Substitutions in a minibinder against prefoldin subunit beta

The target is prefoldin subunit beta from a Thermoplasmata archaeon.

Target sequence: MALPAKLQNDLRQFQRLQQDLNVLDQQRGQMDLKLRETNHTLEELKALPEDAVIYRSVGNLLVKSKGRSEVEGILTEEKETLEVRVKALERQVNHLKERYETMQQELSRALQAAGVMESPEGGLSPSG

Starting binder: SEEEEKEEKLEGLEKALEIAQEQKKELIKQLEAAGDDNSRSSKLLREFIQNKQIIIMIIKALMAAV

Backbone model:
């Protein structure tokens, strides 16, 4: 009698955890995309002549840079900041995913105990 | 009454089932938008879809037990 109520509560918690993990991973993915774009820009800068005229965005303004080295320095600092932030998000995603996987296993065991799911390891045939 | 309790419980579970099925459809759309590749996000979305199917099975089992 208590199993359906506990299972229903665990189900609600599991669904909340899944939503939180999905949102957090989307944030990580957006940050990772920004990091990849920064890396691509740095690679493109290396292909330019050293005397190339480069503008950079400062708010709503386009500002003429002092040169390729200035822009490379700015983007390298941004890359390093993004790398730290992406790694922090990855750790948060991994931590939340561990909790998610633990709860999935608990729900799966509860379903097997109730006879809803066949256990992969419980398929022993009788002697014969 | 016991009949009214069972009807309320079934109605709540039927709504939960509908929501779970819609969430599964949305996750599939997200996977298609991500390109359904070998990226971390696509792998996680596939996990979410499989686990949403498990959630649907749980809700159906709870409905059967009413």
């Amino acid at each position: 009698m208590a199993l359906p109520a506990k299972l229903q509560n665990d189900l609600r918690q599991f669904q909340r955890l899944q939503q939180d993990l999905n949102v957090l991973d989307q944030q990580r993915g957006q940050m990772d995309l920004k990091l990849r774009e920064t890396n691509h820009t740095l690679e493109e800068l290396k292909a330019l002549p050293e005397d190339a005229v480069i503008y950079r965005s400062v708010g709503n303004l386009l500002v003429k840079s002092k040169g390729r080295s200035e822009v490379e320095g700015i983007l390298t600092e941004e890359k390093e900041t993004l790398e730290v932030r992406v790694k922090a998000l990855e750790r948060q995603v991994n931590h939340l995913k561990e909790r998610y996987e633990t709860m999935q296993q608990e729900l799966s065991r509860a379903l097997q105990a109730a006879g809803v799911m066949e256990s992969p390891e419980g398929g022993l045939s009788p002697s014969g | 009454s016991e009949e009214e309790e069972k009807e309320e419980k079934l109605e709540g579970l039927e709504k939960a089932l509908e929501i779970a099925q819609e969430q599964k459809k949305e996750l599939i759309k997200q996977l298609e938008a991500a390109g359904d590749d070998n990226s971390r996000s696509s792998k996680l979305l596939r996990e979410f879809i499989q686990n949403k199917q498990i959630i649907i099975m749980i809700i159906k089992a709870l409905m059967a037990a009413v």

Nothing here is measured: all structures and effects on binding are computed predictions.

The first variant has arginine in place of Gln23, which grazes target Gln15, and leucine in place of Phe48, which lies against target Gln18, Leu21, Asn22 and Tyr100. Its predicted grip is looser, so the starting design remains the baseline. No reliable pose emerges, but leucine may cover less surface than the ring.

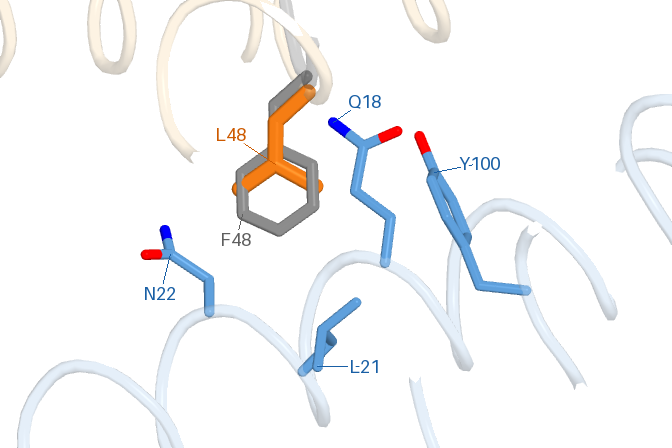
Leucine (orange) in place of Phe48 (gray), overlaid on the baseline pose, with target Gln18, Leu21, Asn22 and Tyr100 (blue). Only one of the repeated predictions is pictured each time, with dashes for its possible hydrogen bonds; the discussion ignores those that don't recur across predictions.

Next come proline in place of Lys52 and phenylalanine in place of Ile54. Lys52 brushes target Gln15 and Gln18, and Ile54 target Gln104 and Leu111. Modelled association is strongly disfavored relative to the baseline. The pose is uncertain, though proline, lacking a backbone amide hydrogen, plausibly disrupts the binder's second helix.

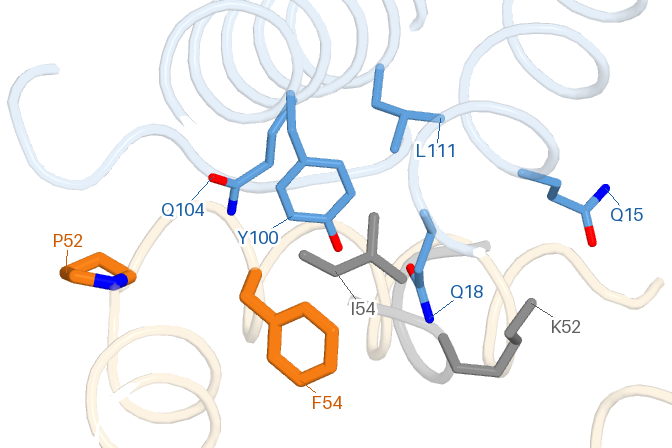
Binder Pro52 and Phe54 overlaid on the baseline pose, near target Gln15, Gln18, Gln104 and Leu111.

Glutamine in place of Arg40 is paired with methionine in place of Ser41. Arg40 forms a salt bridge with target Glu90 but sits near the like-charged Arg28, while Ser41 hydrogen-bonds to target Asp25 and Arg28. The variant is predicted to bind worse. Its contacts are unresolved, but these side chains are unlikely to preserve either the bridge or the hydrogen bonds.

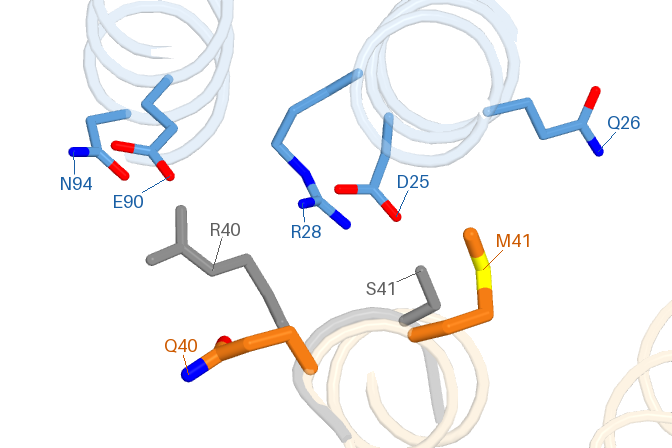
Binder Gln40 and Met41 overlaid on the baseline pose, near target Asp25, Arg28 and Glu90.

Valine in place of both Glu47 and Ile55 accompanies leucine in place of Phe48. Glu47 pairs with target Lys97 near the like-charged Glu101, and Ile55 rests on target Leu11, Phe14 and Gln15. These substitutions likely make a looser binder. Without a dependable pose, thinner hydrophobic packing is only a possible cause.

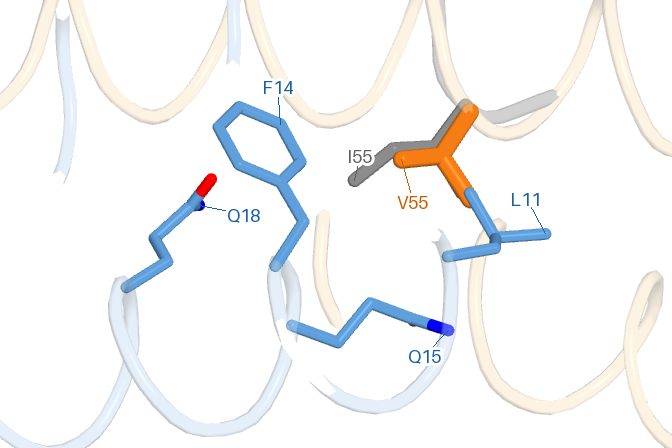
Valine in place of Ile55, overlaid on the baseline pose, near target Leu11, Phe14 and Gln15.

Another variant combines leucine in place of Phe48, alanine in place of Met57 and methionine in place of Leu62. Met57 and Leu62 skim target Met117 and Leu7, respectively. The computed grip is looser, with no clear placement. Leu48, common to three weaker variants, is a suspect, although it is never tested alone.

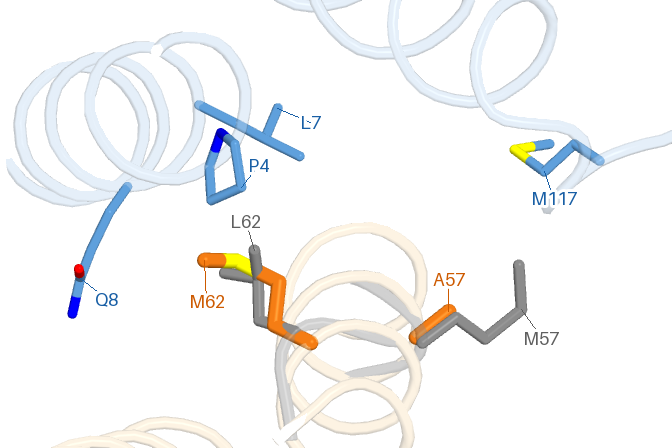
Binder Met62 and Ala57 overlaid on the baseline pose, near target Pro4, Leu7 and Met117.

Lysine goes in place of Gln23, threonine in place of Gln30 and serine in place of Asn51. On the first helix, Gln30 hydrogen-bonds to target Asn22. On the second, Asn51 meets target Phe14 and hydrogen-bonds to Tyr100 and Gln104. Predicted association is disfavored relative to the baseline. The shorter side chains might miss their partners, but no trustworthy pose confirms this.

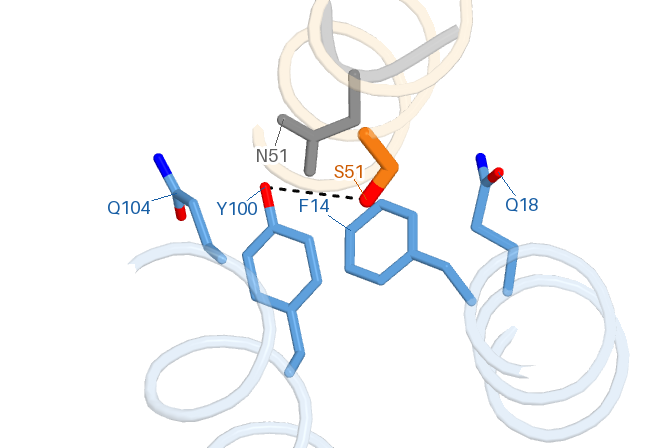
Serine in place of Asn51, with target Phe14, Gln18, Tyr100 and Gln104.

Alanine in place of Leu13 and arginine in place of Met57 alter marginal contacts with target Gln8 and Met117, while threonine in place of Ile55 alters the packing at target Leu11 and Phe14. The variant is expected to bind worse. Its placement is unclear, but a hydroxyl may suit that hydrophobic patch poorly.

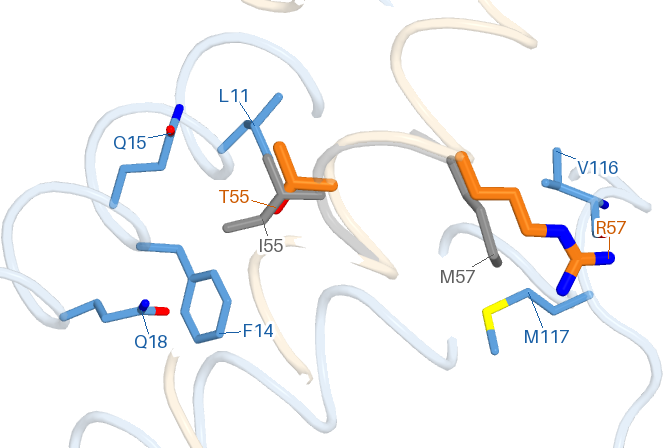
Binder Thr55 and Arg57 overlaid on the baseline pose, near target Leu11, Phe14 and Met117.

Threonine in place of the lightly engaged Ile54 comes with phenylalanine in place of Ala61, which touches target Val116. The pair likely makes the binder looser. New contacts cannot be assigned; either lost hydrophobic surface at 54 or crowding at 61 could be responsible.

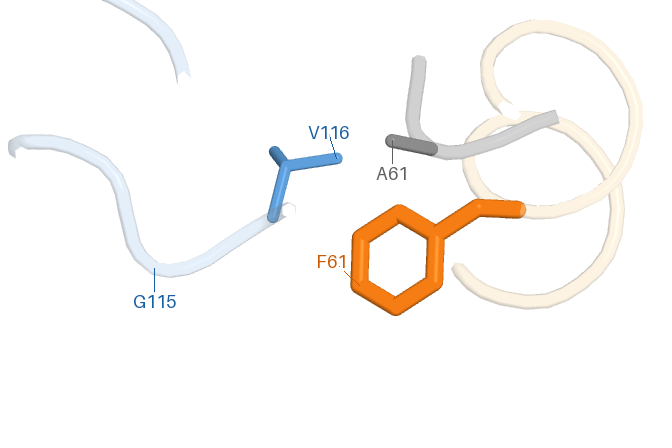
Phenylalanine in place of Ala61, with target Gly115 and Val116.

Lysine in place of Arg40 keeps the charge facing target Glu90, and leucine in place of Ile55 keeps a hydrophobic group facing target Leu11 and Phe14. The predicted grip is looser than the baseline's, and the pose is unsettled. Side-chain shape may matter here even when the chemistry is conserved.

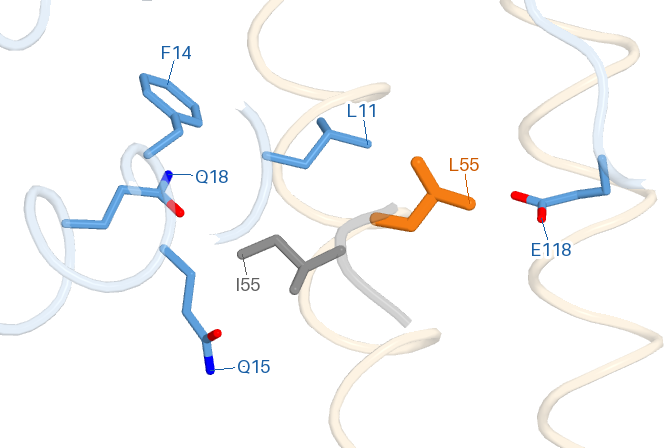
Leucine in place of Ile55, with target Leu11, Phe14 and Gln15.

Glycine in place of Asn51, the hydrogen-bond partner of target Tyr100 and Gln104, joins alanine in place of Met57, which grazes target Met117. Modelled association is strongly favored, and this variant becomes the baseline. Gly51 makes only light contact, but Ile54 now settles on target Phe14 and Leu107, Ala57 meets target Leu111, and Glu47 gains a backbone hydrogen bond with target Tyr100. Gln30's hydrogen bond and Glu47's salt bridge are lost. Less bulk may let the helix seat closer, though neither substitution can be credited alone.

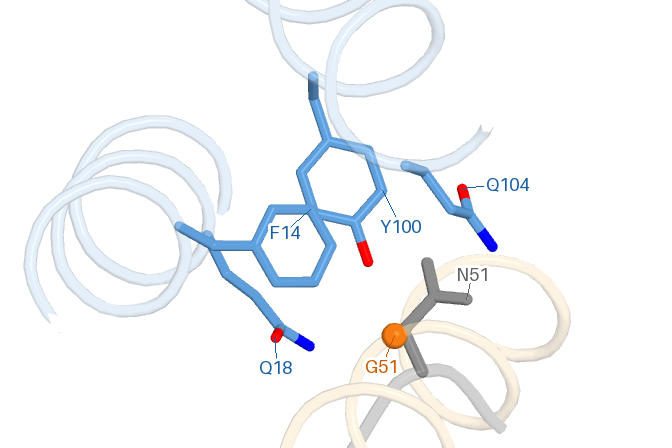
Glycine in place of Asn51, with target Phe14, Gln18, Tyr100 and Gln104.

The next variant has alanine in place of Glu47, asparagine in place of Gln50 and serine in place of Gly51. Glu47 contacts target Tyr100 and Glu101, and the other two brush target Gln104. It is predicted to bind far worse. No firm pose results, but even serine may be too large at 51, and alanine offers little packing at 47.

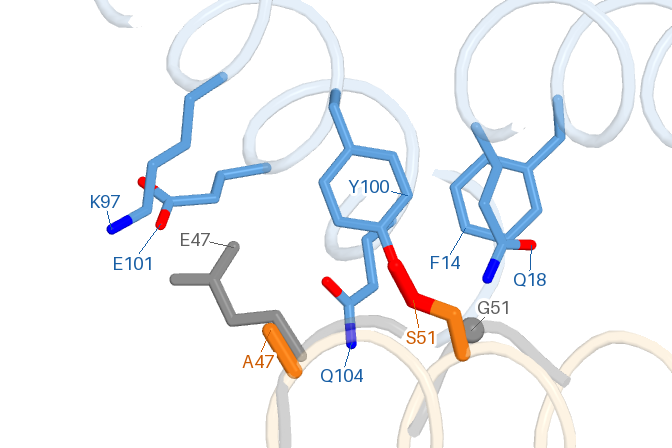
Binder substitutions Ser51 and Ala47, with target Phe14, Tyr100, Glu101 and Gln104.

Leucine goes in place of both Arg40 and Ile54, and tyrosine in place of Ile59. Arg40 presses against target Arg28, Ile54 lies on target Phe14 and Leu107, and Ile59 just reaches target Leu11. These substitutions likely make a tighter binder, and all are carried forward. Leu40 meets target Val93, Leu54 lies along target Gln104, Leu107 and Ser108, and Tyr59 covers target Leu11 while hydrogen-bonding to Gln15. Binder Ser41 regains its bonds to target Asp25 and Arg28. Relieved charge repulsion and tyrosine's longer reach may both contribute.

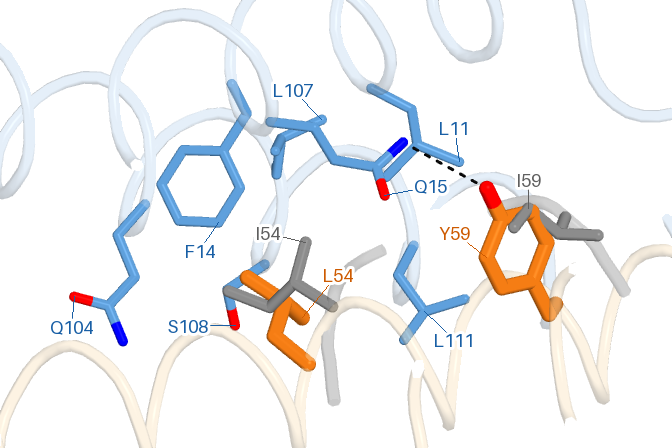
Binder substitutions Leu54 and Tyr59, with target Leu11, Gln15, Leu107 and Ser108.

Tyrosine in place of Phe48 adds a hydroxyl to the ring touching target Tyr100, and lysine in place of Ile58 changes a residue touching target Leu11, Leu107 and Leu111. The computed grip is much looser. Tyr48 loses the Tyr100 contact. Lys58 hydrogen-bonds to target Gln15 but leaves Leu107 and Leu111, and binder Ile55 and Tyr59 come off target Leu11. A charge among leucines is probably costly, though the hydroxyl may share the blame.

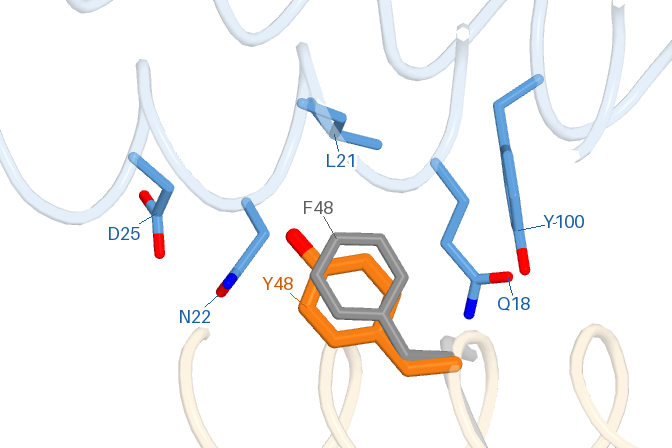
Tyrosine in place of Phe48, with target Gln18, Leu21, Asn22 and Tyr100.

Arginine in place of Ser41, phenylalanine in place of Gly51 and valine in place of Ala65 come together. Ser41 bonds to target Asp25 and Arg28, Gly51 skims target Phe14, Tyr100 and Gln104, and Ala65 touches target Met1 and Ala2. Predicted association is heavily disfavored relative to the baseline. The pose is undetermined, but a ring at 51 could wedge the helices apart, and Arg41 could repel target Arg28.

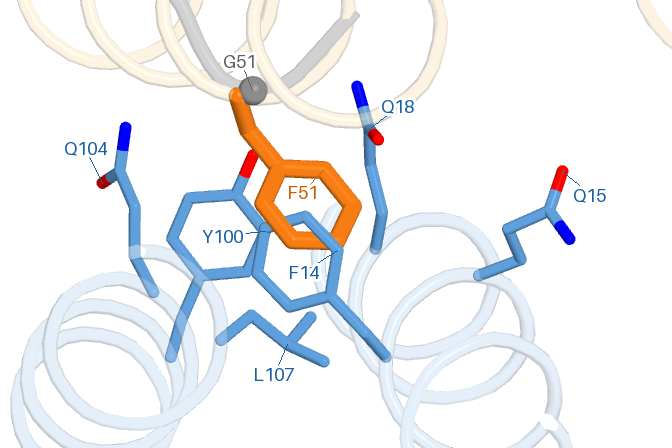
Phenylalanine in place of Gly51, overlaid on the baseline pose, near target Phe14, Tyr100 and Gln104.

Glutamine goes in place of Glu47, serine in place of Gln50 and threonine in place of Lys52. In this baseline Glu47 again bridges to target Lys97 beside Glu101, while Gln50 and Lys52 graze target Gln104 and Gln18. The variant is predicted to bind better and becomes the baseline. Gln47 rests against target Lys97, Tyr100 and Glu101, and Ser50 and Thr52 hydrogen-bond to target Gln104 and Gln18, respectively. These bonds and reduced repulsion may outweigh losing the salt bridge and Phe48's backbone bond with target Gln18.

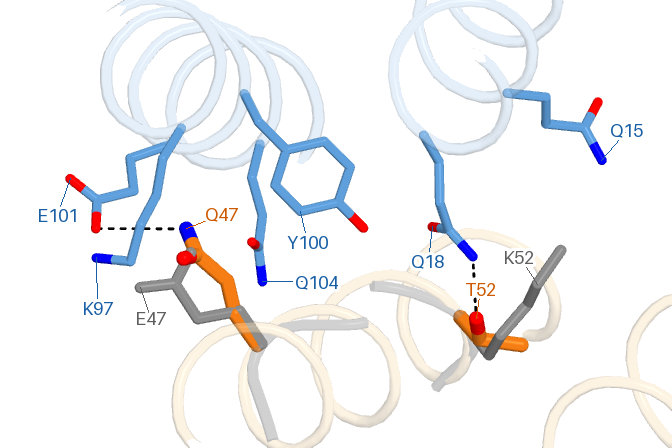
Binder substitutions Gln47 and Thr52, with target Gln18, Lys97, Tyr100 and Glu101.

Valine in place of Leu44 is combined with histidine in place of Gln47 and tyrosine in place of Ile58. Leu44 contacts target Leu21, Asp25 and Lys97, Gln47 shares that lysine, and Ile58 sits among target Leu7, Leu11, Leu107 and Leu111. The substitutions likely make a far looser binder. With no convincing pose, one can only infer that valine falls short or that the rings fit badly.

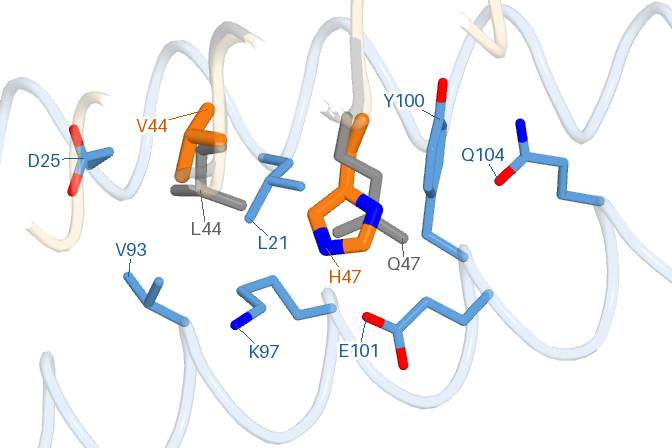
Binder His47 and Val44 overlaid on the baseline pose, near target Leu21, Lys97 and Tyr100.

Lysine in place of Leu13 and arginine in place of Leu27 change first-helix residues that brush target Gln8 and Gln18, alongside leucine in place of the broadly packed Phe48. The modelled grip is much looser. Neither new charged residue holds a target contact, and Leu48 keeps target Gln18 and Tyr100 but loses Leu21 and Asn22. This suggests that the ring's breadth matters, although the charges might also destabilize the binder itself.

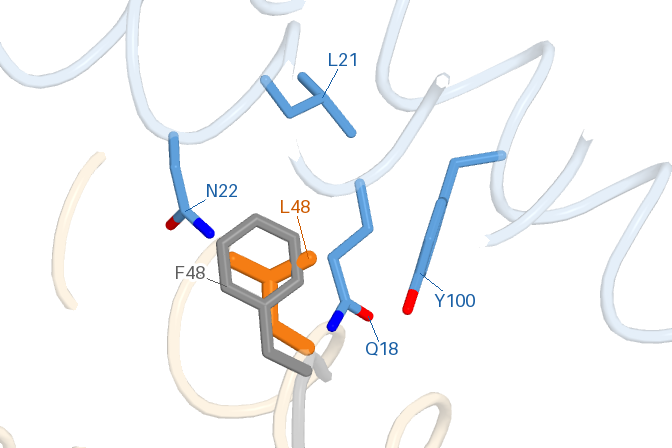
Leucine in place of Phe48, with target Gln18, Leu21, Asn22 and Tyr100.

The best design overall carries Leu40, Gln47, Ser50, Gly51, Thr52, Leu54, Ala57 and Tyr59. It has a confidently modelled interface and is predicted to bind far better than the start.

Final binder: SEEEEKEEKLEGLEKALEIAQEQKKELIKQLEAAGDDNSLSSKLLRQFISGTQLIIAIYKALMAAV

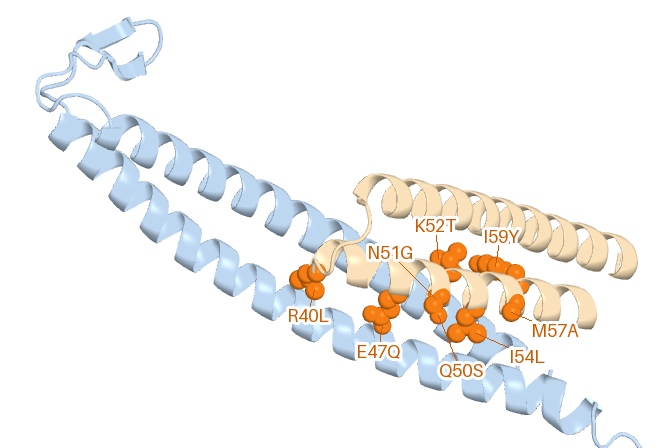
The final complex, with the target pale blue, the binder pale orange and substituted side chains as orange spheres.

The predictions favor an interface carried by the binder's second helix, though grouped substitutions make each position's role an inference. Its hydrophobic center is Leu44 and Phe48 against target Leu21, Ile55 against target Leu11 and Phe14, Leu54 against target Leu107, and Ile58 among the target's leucines. Glycine at 51, with alanine at 57, appears to allow a close approach. Around these, hydroxyl side chains at 41, 50, 52 and 59 supply hydrogen bonds, and neutral residues at 40 and 47 suit surroundings of mixed charge. The predictions argue against bulk at 41 or 51, proline within the helix, charge or a large ring at 58, and shrinking or reshaping the side chains at 44, 48 and 55.